Designing a minibinder for a bacterial DUF1330 protein

The target is a bacterial protein containing a DUF1330 domain, and the sequence used here may be just one domain of it.

Target sequence: MSTVLSATVEMKDPDKFKEYSPKAIASMEPYGGKLMLRAKVEKVIHGPIPHQVIALFEFPDSAAIDSWYNSDEYKALISLRDEAAVIRFAIAESF

Starting binder, a helical design of 91 residues: LSERERRLVRVLDLLLRKYEQAQRQGQQQGQTPEQQLMQESGFSPEDAFYYRQIYRTMRRYYRRRRQGASQQELQQELRIAEDFLWKLVMS

The site spans a helical stretch of the target (P14, D15, F17, K18), neighboring strands (including M11, R38, K40 and V53) and loop residues such as D13. All structures and outcomes below are computational predictions, untested by experiment. Each variant is compared with the parent sequence, the best design at that point.

What does L88→N, in the binder's fourth helix, do? Result: predicted affinity is about the same, so leucine stays. Leucine rests against target K18 and hydrogen bonds to it through the backbone. Asparagine keeps only the backbone bond, suggesting that the side-chain contact adds little.

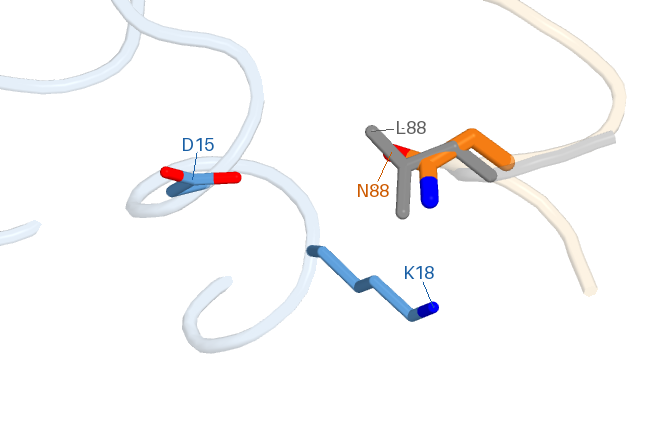
L88→N near target D15 and K18, with the old side chain in gray, the new one in orange and target residues in blue. The close-ups each come from a single predicted structure, whose polar contacts are dashed; the discussion ignores those that don't recur across predictions.

How does F43→Y, in a binder loop, fare? Result: it is predicted to stabilize the complex and becomes the parent sequence. Phenylalanine only grazes target D15. Tyrosine hydrogen bonds to D15 and lies against target K18, so its hydroxyl probably anchors the ring between them.

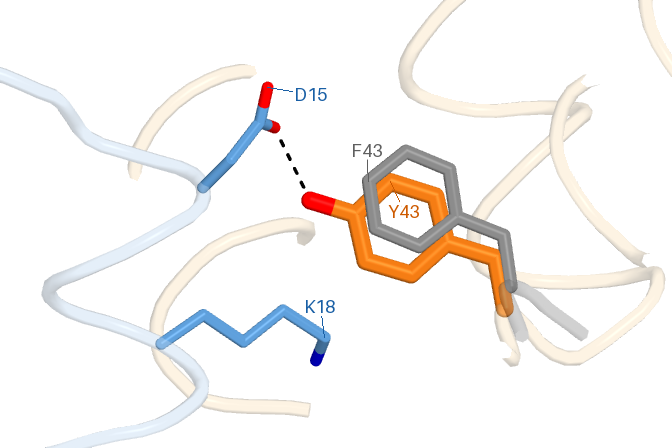
F43→Y with target D15 and K18.

What happens with Y43→R in the same loop? Result: predicted affinity decreases. Arginine forms a salt bridge with target D15, but neither it nor binder L88 now rests against target K18. The charge pair apparently cannot make up for the ring.

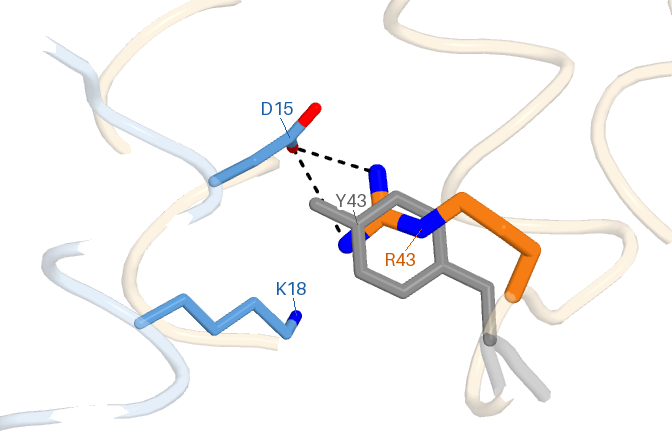
Y43→R with target D15 and K18.

And Y43→N? Result: this variant scores far below the parent sequence. Asparagine loses the bond to target D15 and only brushes target K18, while binder L14 and K18 lose their contacts with target D13. The short amide seems unable to span the gap tyrosine fills.

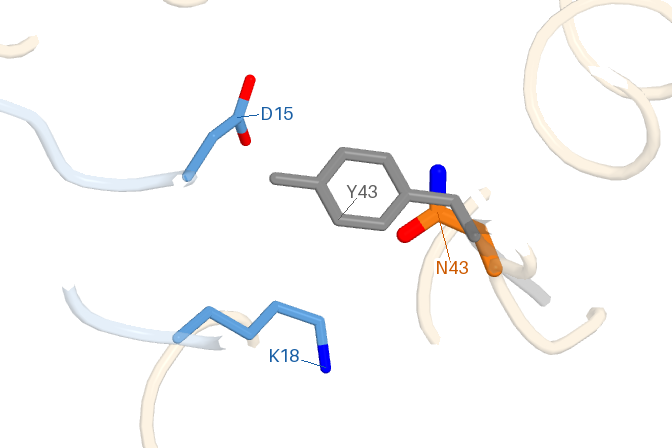
Y43→N beside target D15 and K18.

What is the effect of Y43→G? Result: it is predicted to destabilize the complex. Without a side chain, the position has no lasting contact with the target, and binder L88 again loses its side-chain contact with target K18.

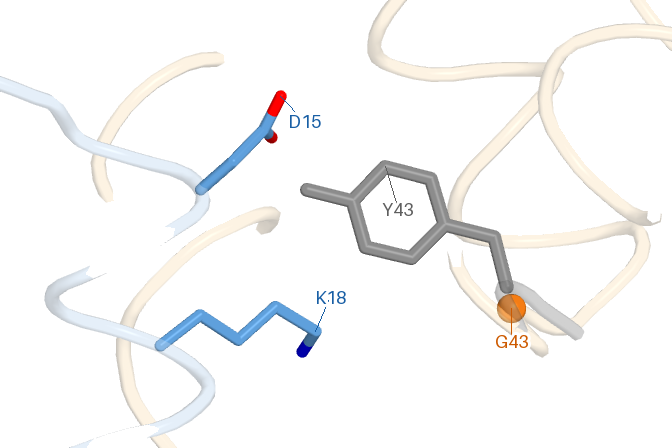
Y43→G near target D15 and K18.

How does Y51→R, in the binder's third helix, compare? Result: it scores level with the parent sequence, which keeps tyrosine. A hydrogen bond and close contact with target D15 give way to a salt bridge. Binder V89 and M90 gain contacts while binder L14, K18 and Y43 lose some, so the changes may cancel.

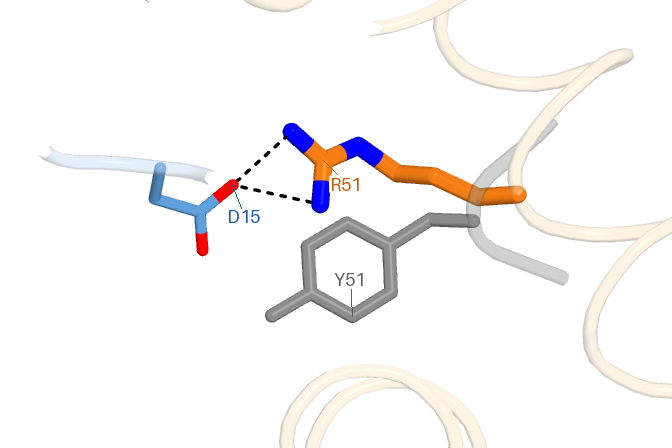
Y51→R with target D15.

What does L88→E, in the fourth helix, do? Result: predicted affinity decreases. The backbone bond to target K18 survives, but the side-chain contact goes and a negative charge now sits near target D15. Since neutral asparagine is tolerated here, repulsion is the likely cause.

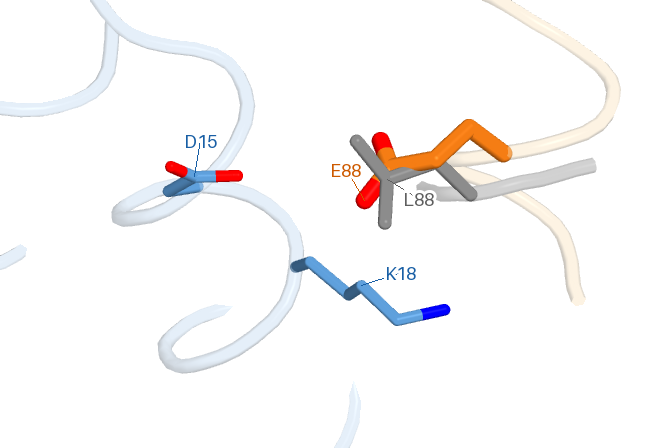
L88→E with target D15 and K18.

Back in the loop, how does Y43→Q fare? Result: it scores below the parent sequence. Glutamine makes only glancing contact with target D15 and no longer lies against target K18. A flexible amide appears a poor stand-in for tyrosine.

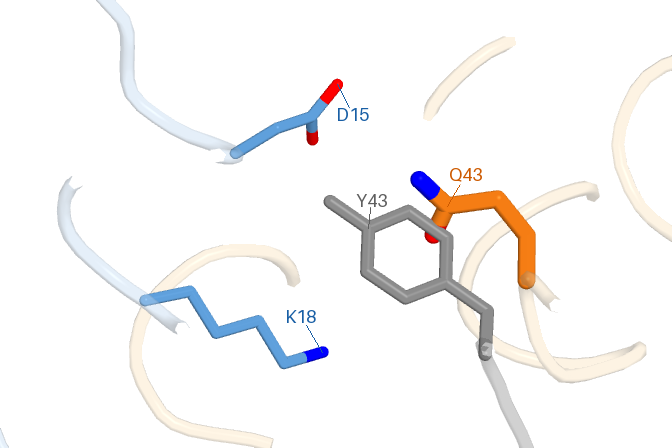
Y43→Q alongside target D15 and K18.

What follows from L15→Y, in the binder's first helix? Result: predicted affinity decreases sharply. Leucine sits against target P14, whereas with tyrosine the binder cannot be placed reliably on the target. The larger ring may not fit, but there are no dependable contacts to confirm this.

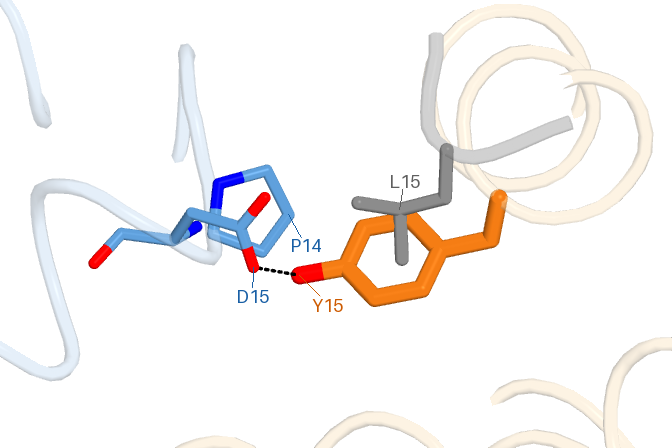
L15→Y near target P14 and D15.

What about binder K18→Q, one turn along that helix? Result: it is predicted to destabilize the complex. Lysine forms salt bridges with target D13 and D15, while neutral glutamine merely skims D15. This acidic patch seems to need a positive partner.

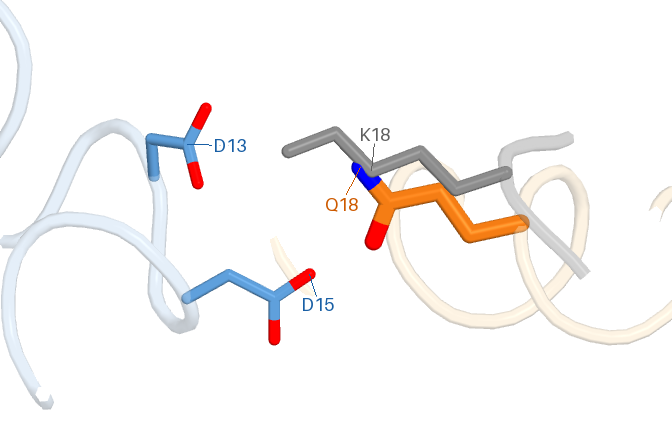
Binder K18→Q with target D13 and D15.

And binder K18→R? Result: predicted affinity increases, and the variant becomes the parent sequence. Arginine pairs with target D13 and D15 just as lysine does, so the contacts alone do not explain the gain. Its broad guanidinium group may engage the carboxylates with better geometry.

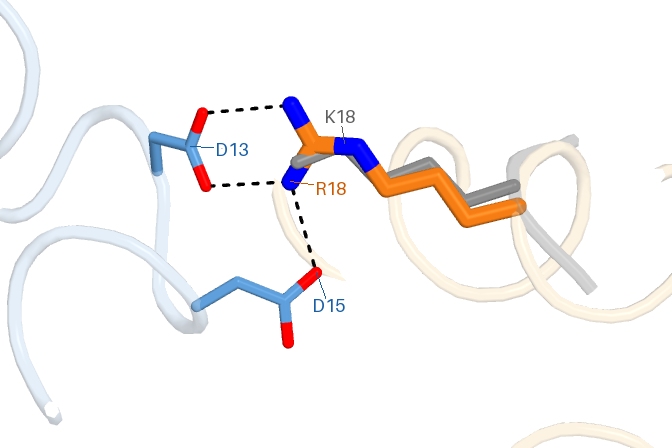
Binder K18→R with target D13 and D15.

What does Y43→S do in the loop? Result: the variant scores below the parent sequence. Serine has a hydroxyl but makes no persistent target contact, presumably because it is too short. Binder L88 also slips from target K18, and binder M90 from target V53.

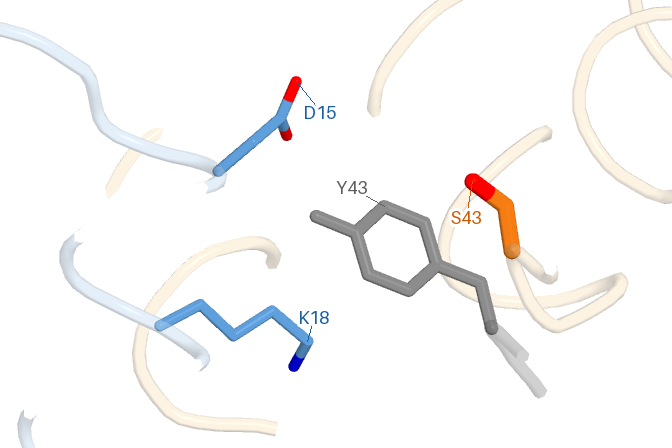
Y43→S near target D15 and K18.

How does Y43→F fare in this parent sequence? Result: predicted affinity decreases. The ring still lies against target K18, but the hydrogen bond to target D15 is gone. Only the hydroxyl differs, which points to that bond as part of tyrosine's advantage.

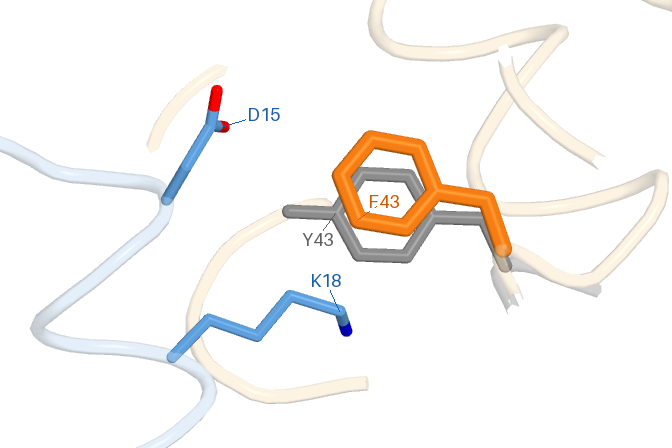
Y43→F with target D15 and K18.

What happens with M90→F, at the end of the fourth helix? Result: it is predicted to stabilize the complex and is carried forward. Methionine touches target R38 and V53, and phenylalanine keeps those contacts while also reaching target F17. The rigid aromatic ring probably fills this largely hydrophobic patch more completely.

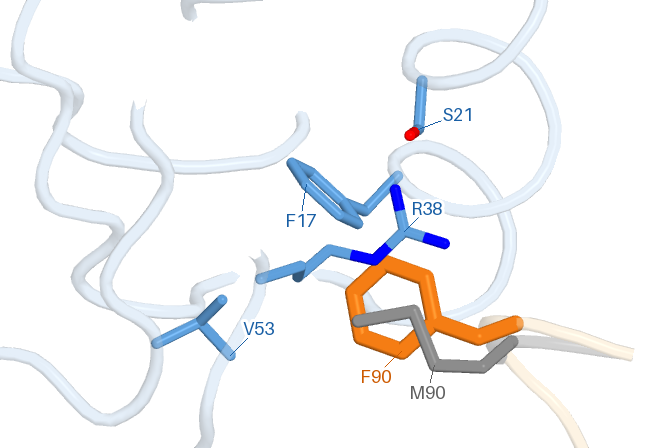
M90→F with target F17, S21, R38 and V53.

What about W86→L, one turn earlier? Result: it scores above the parent sequence and replaces it. Tryptophan contacts target M11, K40, Q52 and V53, of which leucine keeps only K40. Meanwhile binder E82 meets target K40 and binder V89 meets target K18. The smaller side chain may let the helix settle better, a reminder that a broader footprint need not be more favorable.

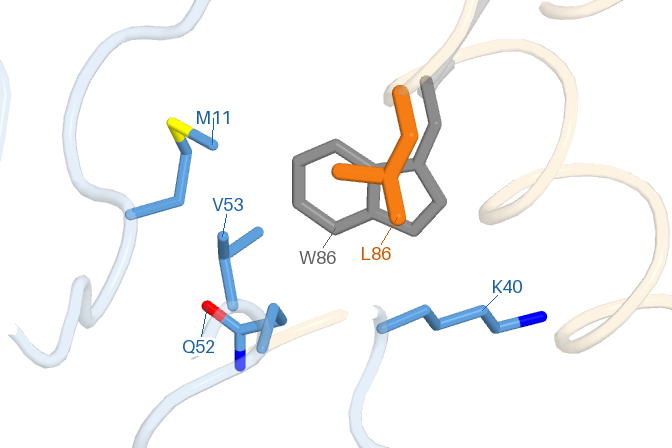
W86→L with target M11, K40, Q52 and V53.

What does F84→Y, also in the fourth helix, do? Result: predicted affinity is essentially unchanged, and phenylalanine stays. Neither ring has a stable contact with the target, so the added hydroxyl has no evident partner there.

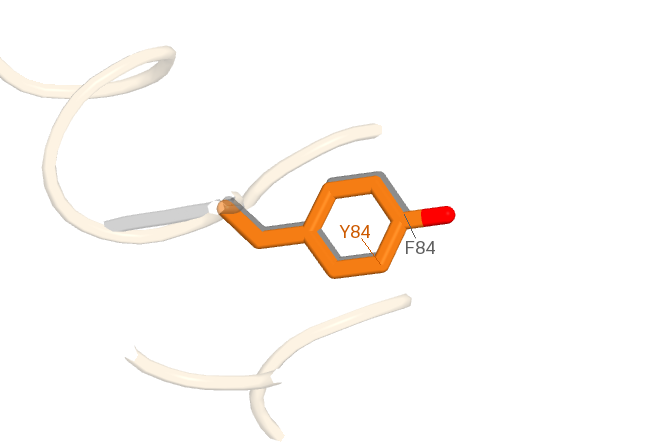
F84→Y, with no target residue close enough to draw.

How does Q27→A, in the first helix, compare? Result: it scores about even with the parent sequence, so glutamine stays. Neither residue engages the target, which probably explains why shortening the side chain matters so little.

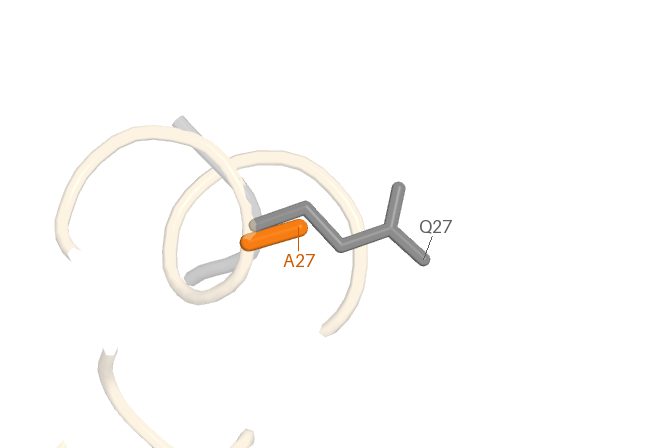
Q27→A, with no target residue near enough to show.

The best design carries K18→R + F43→Y + W86→L + M90→F. It scores far above the starting binder, and its interface is predicted with confidence.

Final sequence: LSERERRLVRVLDLLLRRYEQAQRQGQQQGQTPEQQLMQESGYSPEDAFYYRQIYRTMRRYYRRRRQGASQQELQQELRIAEDFLLKLVFS

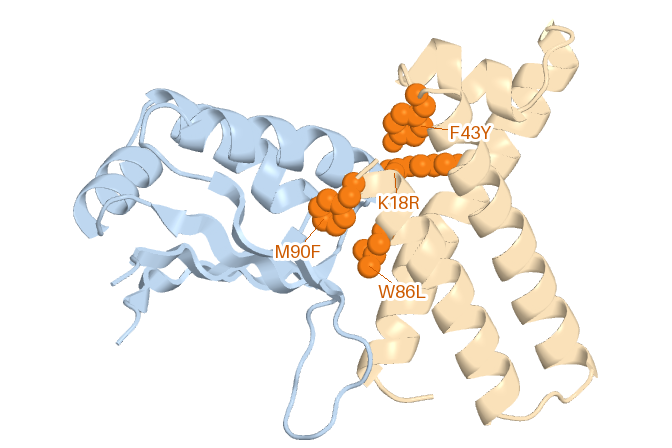
The whole final complex, with the target in pale blue, the binder in pale orange and side chains that differ from the start as orange spheres.

Against this target, the predictions favor a positive side chain at binder position 18, preferably arginine, to pair with target D13 and D15. At binder position 43 they favor tyrosine, whose ring meets target K18 while its hydroxyl reaches D15; every alternative tried scores lower. Binder position 51 also faces D15 and accepts tyrosine or arginine. Hydrophobic contact is favored at binder positions 15, 86 and 90, with leucine against target P14, leucine rather than tryptophan beside target K40, and phenylalanine against target F17, R38 and V53. Binder V11, L85 and V89 also surround target P14, and binder D47 and D83 pair with target K18 and K40 respectively, though none of these is tested by substitution.

The predictions argue against tyrosine at binder position 15, losing the charge at 18, giving up either the ring or the hydroxyl at 43, and an acidic side chain at 88, near target D15. The substitutions tried away from the interface, at binder positions 27 and 84, make little predicted difference.